# Substitutions in a nanobody against a SHOCT domain-containing protein

The starting design is a 118-residue nanobody that sits on a SHOCT domain-containing protein from Oscillospiraceae, mainly through CDR3. All structures and binding changes described here are computed predictions, not experimental observations.

Target: MIALKTPEEMYQYCIDNELGTGMGCGKGGAIKRFNLLIQNLKDDENVYCVFIGLHNYKKQTKSNEGNYAYALTNKRCIMVQHKLFGVSVQAVDVESITNISFVKTGIYGINGIGMICIDTYKETFNVAVGILEVENIYRLLHETWDNIRVSKSNVNNNRITISNDVKSPVEEIKEYKELLDMGIISKEEFEKKKKELLNL

Starting design: EVQLVESGGGLVQPGGSLRLSCAASGYTFSNLNMGWYRQAPGKGREFVAAIDSGSETYYADSVKGRFTISRDNSKNTVYLQMNSLRAEDTAVYYCAADAGGDWLFDYWGQGTQVTVSS

A model of the two together, with the target as the first chain:
């Protein structure tokens, strides 16, 4: 495992591994978020995996808490976000993670959203990411977690769950409208997909 | 890439009013969090007002009761209504946008000058 030490290295890690830079975000935004992450590391804490995603995504309530930067380190999984006034920092010890999984859904199939699910003893973090990126994020996150667990002589069962839902064109359009409203896709992308689903 | 263009700045007497506009393009406007910041000569950029995608508003203490932020999603525009202007409100006013939902303003306009002078 190679430690990531600078915001620029973290950005390049995301580009090299096709992890994306967070929905609605570009290079500058990713670097700013990774800089916030670094500011919240402990002494001698080494970052081995990073990504950006929409924190605590809830499909049924159609809510999320915006982009967080995530890191898996030799000590913990740390999650950080700027606020209008202040910052949010959440962290769980690596030993508290019981499972890491991902889900793809049919509503995210074109410019879609995958979900990374990080289960802990206390709670589950559901992180919405790009459907093209979710498998890459899952693979690197899980491999990093496995490597840390092997060095600590601690083994958890991991499962891969893939789910595709078949929905009516009307239901799919409504869900693509949500992606538009969340800023994940552009108006042009939404109108193009809407025409395709309606056979226009 | 969000692009922002401010307008409506100018010269005004103390106690007067101005309305700033910021037209946004290149993203779904209804999903943006929007803000206004200002910078006086020789000073850092400071927060003025913000409005989230659900139209909840936030203000710096120095402008509460005098300034009103609003948005019109049909026009992709955010406004800053500035009343009871004071000399200390003199600054370049910048429109800012957060597309990530995390109040990190990645996108900025070029600014519009507001001068309050007798």
């Amino acid at each position: 495992m190679i430690a990531l030490k600078t915001p620029e290295e973290m950005y390049q890690y995301c580009i090299d591994n096709e992890l994306g830079t967070g929905m609605g975000c570009g290079k500058g935004g990713a670097i700013k978020r990774f800089n916030l992450l670094i500011q919240n590391l402990k002494d001698d804490e080494n970052v081995y995996c990073v990504f950006i995603g929409l924190h605590n995504y809830k499909k049924q309530t159609k809510s999320n808490e915006g982009n967080y930067a995530y890191a898996l380190t030799n000590k913990r999984c740390i999650m950080v976000q700027h606020k209008l006034f202040g910052v949010s920092v959440q962290a769980v010890d690596v030993e508290s993670i019981t499972n890491i999984s991902f889900v793809k859904t049919g509503i995210y199939g074109i410019n879609g959203i995958g979900m990374i699910c990080i289960d802990t003893y206390k709670e589950t973090f559901n992180v919405a990411v790009g459907i093209l990126e979710v498998e890459n994020i899952y693979r690197l996150l899980h491999e990093t977690w496995d490597n840390i667990r092997v060095s600590k002589s601690n083994v958890n069962n991991n499962r891969i769950t893939i789910s595709n839902d078949v929905k009516s064109p009307v239901e799919e359009i409504k869900e693509y409208k949500e992606l538009l409203d969340m800023g994940i896709i552009s108006k042009e992308e939404f109108e193009k997909k809407k025409k395709e689903l309606l056979n226009l | 890439e969000v692009q922002l263009v401010e307008s409506g700045g100018g010269l005004v007497q103390p106690g007067g009013s101005l309305r700033l506009s910021c037209a946004a393009s290149g993203y779904t406007f209804s999903n943006l969090n929007m803000g206004w910041y200002r910078q006086a000569p020789g000073k850092g950029r400071e927060f003025v007002a913000a409005i989230d995608s659900g139209s909840e508003t936030y203000y710096a203490d120095s402008v509460k009761g005098r300034f009103t932020i609003s948005r019109d999603n049909s026009k992709n525009t955010v406004y800053l209504q500035m009343n009871s202007l004071r000399a200390e409100d003199t600054a370049v006013y910048y429109c800012a946008a957060d597309a990530g939902g995390d109040w990190l303003f990645d996108y900025w306009g070029q600014g519009t000058q507001v001068t309050v002078s007798s």

Numbering is sequential along each chain, not by an antibody scheme. In CDR3, Asp102 and Asp106 meet the target's basic Lys32/Arg33 patch, Leu104 rests on that patch and target His82, and Trp103 lies against target Lys83 and Leu84. Binder Phe47, Ala50 and Tyr58 also gather around Leu84, while binder Tyr27 and Ala99 cover target Gly24. Each mutant is built from, and compared with, the incumbent, the best design so far. All substitutions are in the binder.

1. Mutant Leu104 to Gln shows a large loss in predicted affinity. Leucine lies against target Lys32, Arg33 and His82, and with glutamine no reliable binding pose emerges. The amide may be a poor match for the hydrocarbon stems of those basic side chains.

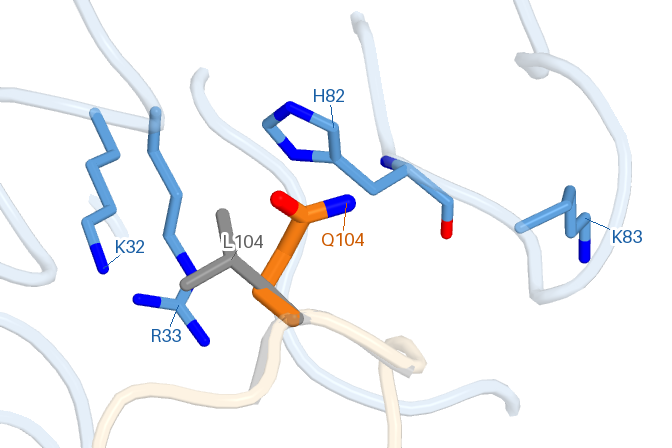
Leu104 (gray) to Gln (orange), overlaid on the earlier pose, with target Lys32, Arg33, His82 and Lys83 (blue). These views use one predicted model apiece and draw its polar contacts as dashes; the text counts only contacts that most of the models share.

2. After Asp102 to Glu, Trp103 to Glu and Phe105 to Met, the binder is predicted to bind far more loosely and cannot be placed with confidence. Position 102 keeps the charge that pairs with target Arg33, but position 103 trades its ring against target Lys83 and Leu84 for a carboxylate. The individual effects cannot be separated.

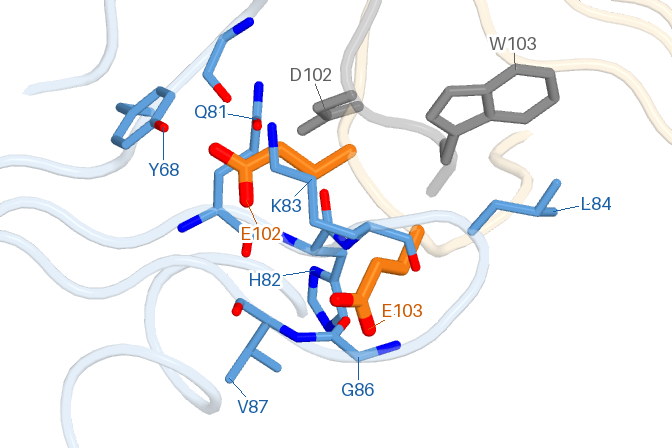
Asp102 to Glu and Trp103 to Glu on the earlier pose, near target Asn67, Gln81, Lys83 and Leu84.

3. Leu104 to Ile gives a binder predicted to be on par with the incumbent. Isoleucine, similarly sized and hydrophobic, keeps the contacts with target Lys32, Arg33 and His82. Binder Asp106 loses both salt bridges without evident net cost. The substitution is not kept.

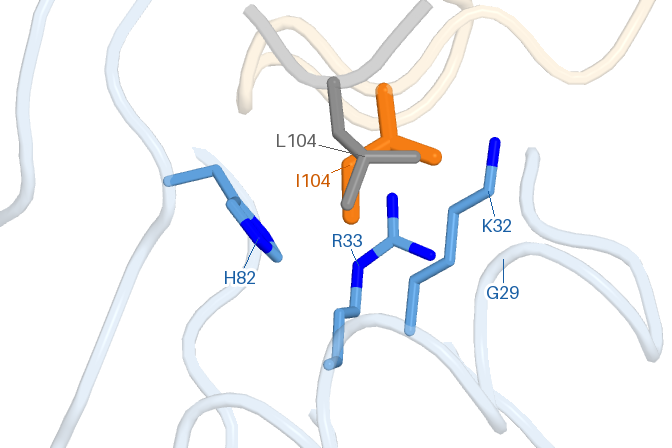
Leu104 to Ile, with target Lys32, Arg33 and His82.

4. Against the target, the mutant with Trp103 to Leu, Asp106 to Thr and Tyr107 to His is predicted to perform far worse than the incumbent. No dependable pose is found. It gives up both the tryptophan ring and the charge that bridges to target Lys32 and Arg33, and either could matter.

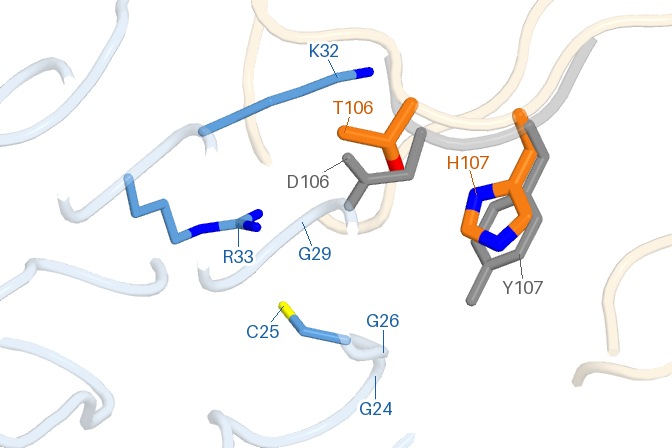
Asp106 to Thr and Tyr107 to His on the earlier pose, near target Gly24, Lys32 and Arg33.

5. Mutant Trp103 to Leu shows a large loss in computed affinity, and its placement is uncertain. Hydrophobicity alone seems insufficient here: leucine probably cannot cover target Lys83 and Leu84 as the broad indole does.

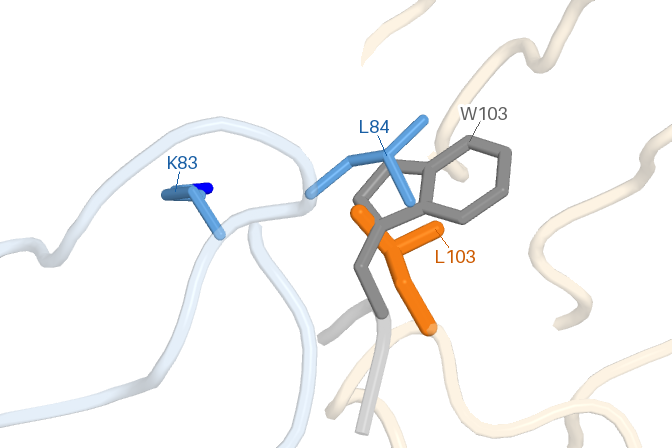
Trp103 to Leu, with target Lys83 and Leu84.

6. After Leu104 to Thr, the binder is expected to bind far more loosely, with no settled pose. In this background, the shorter, more polar side chain may fail to replace leucine's packing against target Lys32, Arg33 and His82.

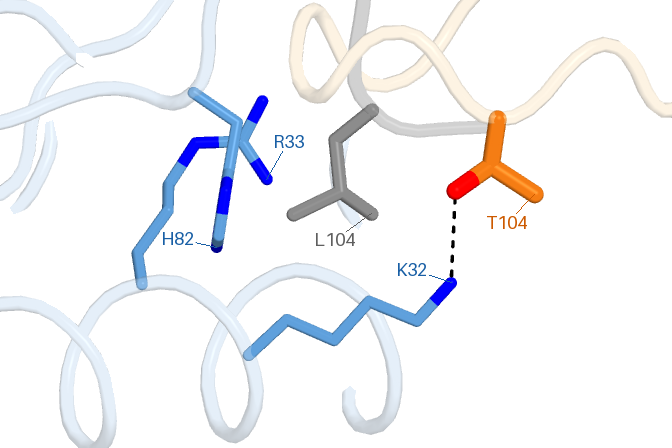
Leu104 to Thr, with target Lys32, Arg33 and His82.

7. Phe105 to Gln gives a far poorer predicted binder than the incumbent, and one that cannot be reliably positioned. Phenylalanine only grazes target Lys32 and Leu84, so its contacts do not explain the loss.

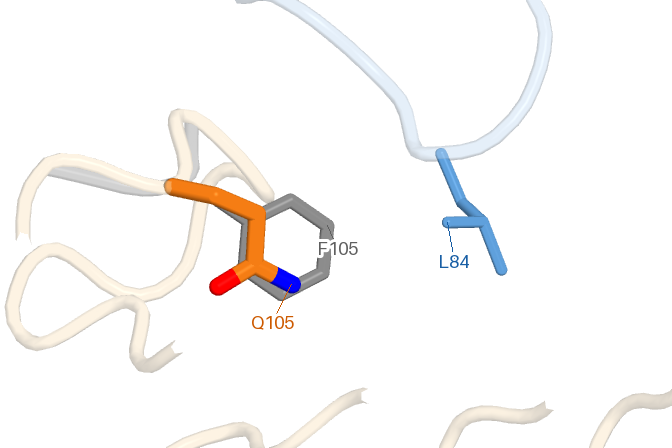
Phe105 to Gln, with target Leu84.

8. The mutant with Ser30 to Ala, Asp102 to Leu and Leu104 to Met is predicted to perform far worse than the incumbent and lacks a convincing pose. Ser30 has no lasting target contact. Losing the salt bridge from Asp102 to target Arg33 is a plausible cause, though not an isolated one.

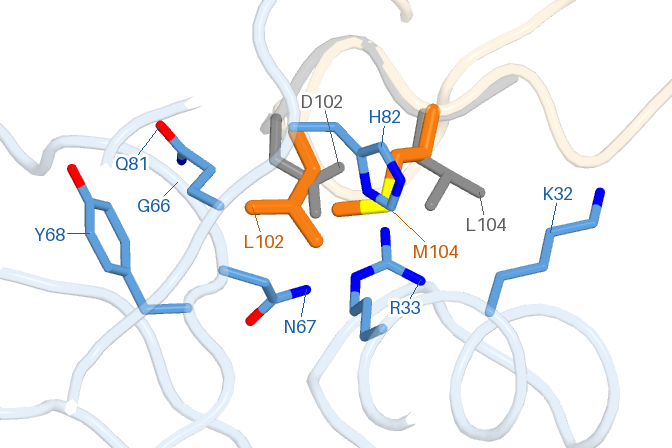
Asp102 to Leu and Leu104 to Met on the earlier pose, near target Arg33, Asn67, Gln81 and His82.

9. Mutant Asp98 to Ser shows a large gain in predicted affinity and becomes the incumbent. Both side chains at this CDR3 position only brush target Arg33. Elsewhere, binder Trp103 gains a backbone-to-backbone hydrogen bond with target His82, while binder Asp102 loses its packing against target Asn67. The benefit is probably indirect: removing one charge from an acidic loop may let it settle differently.

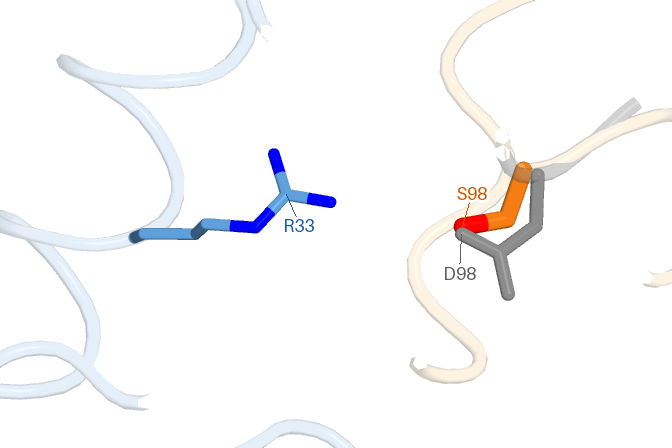
Asp98 to Ser, with target Arg33.

10. After Ala99 to Phe, Trp103 to Phe and Asp106 to Glu, modelled binding is far looser and the pose is unresolved. Added bulk against target Gly24, a smaller ring on target Lys83 and Leu84, or a longer acid at the basic patch could each contribute.

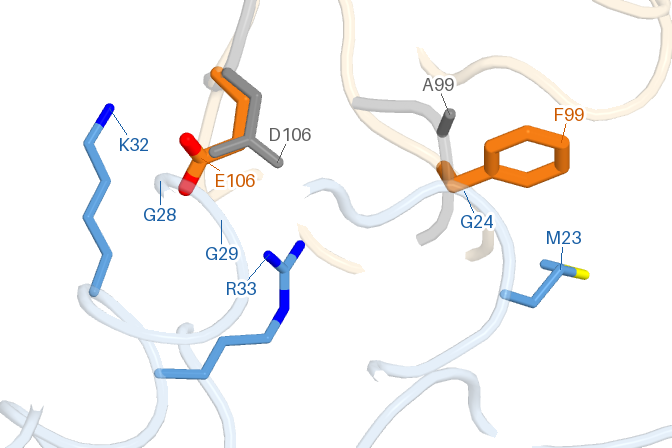
Ala99 to Phe and Asp106 to Glu on the earlier pose, near target Gly24, Lys32 and Arg33.

11. Tyr58 to Lys, Trp103 to Phe and Leu104 to Asp give a far poorer predicted binder than the incumbent, with no trustworthy pose. Two contacts with target Leu84 change at once. Aspartate might seem suited to target Lys32 and Arg33, but it lacks leucine's nonpolar surface.

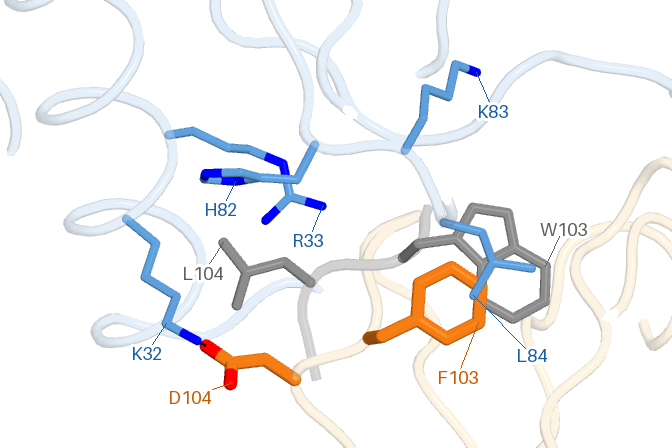
Trp103 to Phe and Leu104 to Asp, with target Lys32, Arg33, His82, Lys83 and Leu84.

12. Against the target, the mutant with Asp102 to Gly, Leu104 to Pro and Asp106 to Tyr is expected to perform far worse than the incumbent. No clear pose emerges. Both acids facing target Arg33 disappear, and glycine and proline may also reshape CDR3.

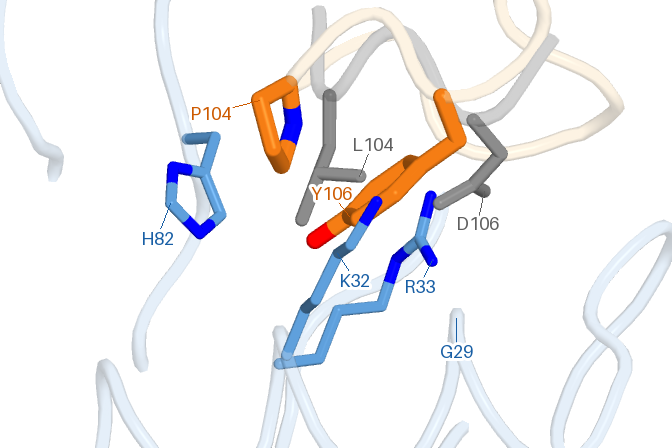
Asp106 to Tyr and Leu104 to Pro on the earlier pose, near target Lys32, Arg33 and His82.

13. Mutant Gly100 to Phe shows a large loss in computed affinity. The ring reaches target Met23, but only one of glycine's two backbone hydrogen bonds to target Asn67 survives. This part of CDR3 may depend on glycine's small size or flexibility.

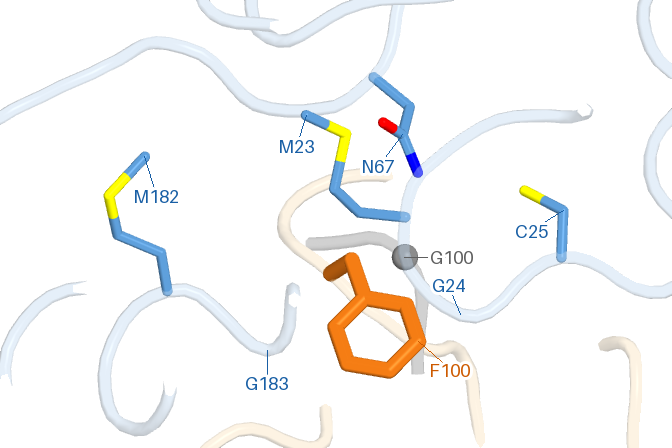
Gly100 to Phe, with the old binder overlaid on the new pose, near target Met23, Gly24 and Asn67.

14. After Asn31 to Gly, the binder is predicted to bind about as before. Neither residue at this CDR1 position stays in contact with the target, which probably explains the indifference. The incumbent stands.

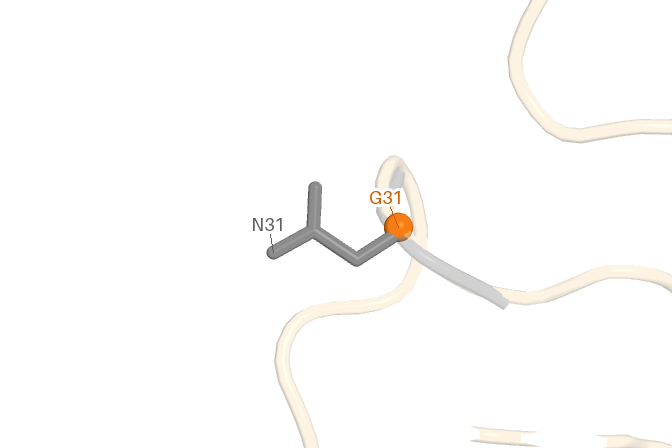
Asn31 to Gly, with no target residue close enough to draw.

15. Tyr58 to Val, Leu104 to Tyr and Phe105 to Val give a far poorer predicted binder than the incumbent. Val58 touches target Leu84 and Phe85, Tyr104 keeps leucine's partners and adds a hydrogen bond to target Lys32, and Val105 makes no persistent contact. These contacts do not account for the loss.

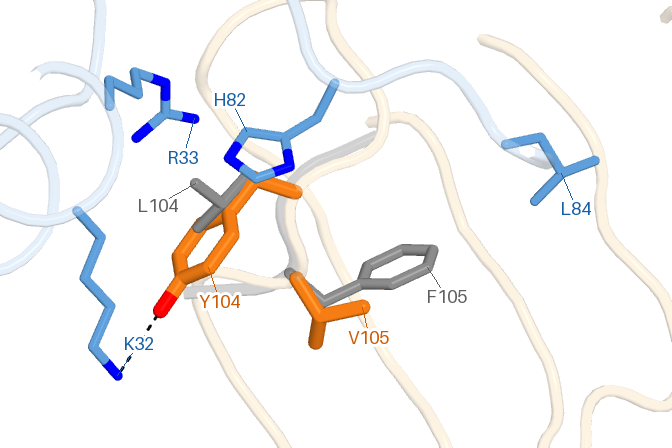
Leu104 to Tyr and Phe105 to Val, with target Lys32, Arg33, His82 and Leu84.

16. The mutant with Asn31 to Gly, Leu104 to Thr and Phe105 to Gln is predicted to perform better than the incumbent and replaces it. Thr104 keeps leucine's partners and hydrogen-bonds to target His82, Gln105 makes a backbone hydrogen bond to target Lys32, and Gly31 stays off the interface. Binder Ala99 and Asp106 gain packing against target Cys25, while binder Gly100 loses one bond to target Asn67. Thr104 and Gln105 each hurt the starting design alone, so their effect here presumably depends on each other, on Ser98 or on Gly31.

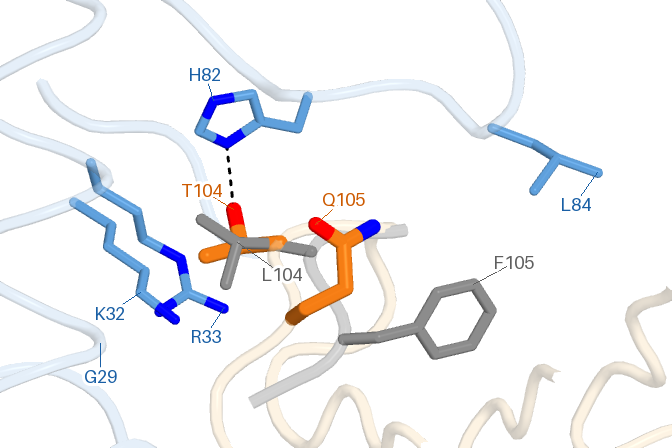
Leu104 to Thr and Phe105 to Gln, with target Lys32, Arg33, His82 and Leu84.

17. Mutant Tyr58 to Asp shows a large loss in predicted affinity and has no reliable pose. This CDR2 tyrosine rests against target Leu84, a hydrophobic side chain that a short, charged aspartate probably covers poorly.

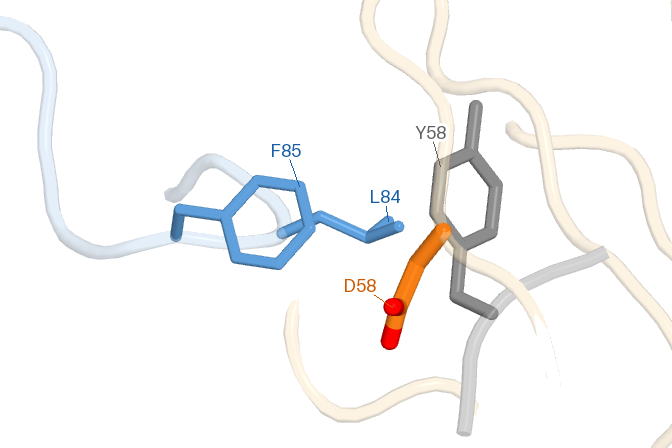
Tyr58 to Asp, with target Leu84 and Phe85.

The best design overall is mutant 16, carrying Asn31 to Gly, Asp98 to Ser, Leu104 to Thr and Phe105 to Gln. It is predicted to bind far better than the start, with a confidently modelled interface.

Final design: EVQLVESGGGLVQPGGSLRLSCAASGYTFSGLNMGWYRQAPGKGREFVAAIDSGSETYYADSVKGRFTISRDNSKNTVYLQMNSLRAEDTAVYYCAASAGGDWTQDYWGQGTQVTVSS

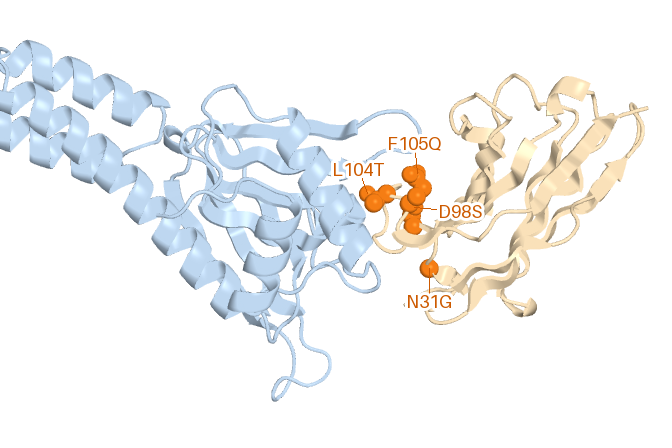
The final complex, with the target pale blue, the binder pale orange and the side chains that differ from the start as orange spheres.

The predictions favor a binder that surrounds target Leu84 with aromatic and nonpolar side chains, here Phe47, Ala50, Tyr58 and Trp103, and meets target Arg33 with acids, here Asp102 and Asp106, although neither acid is tested alone. Small residues suit binder positions 99 and 100, beside target Gly24, Cys25 and Asn67. Binder Tyr27 also rests on Gly24, and binder Tyr107 hydrogen-bonds to that glycine's backbone.

They also favor serine over aspartate at binder position 98. Position 104 takes leucine or isoleucine in the starting design, whereas the hydrogen-bonding Thr104 and Gln105 are supported only together, alongside Ser98 and Gly31. The predictions argue against shrinking Trp103, putting a bulky ring at 100 or an acid at 58, and, less certainly, removing the acids that face target Arg33.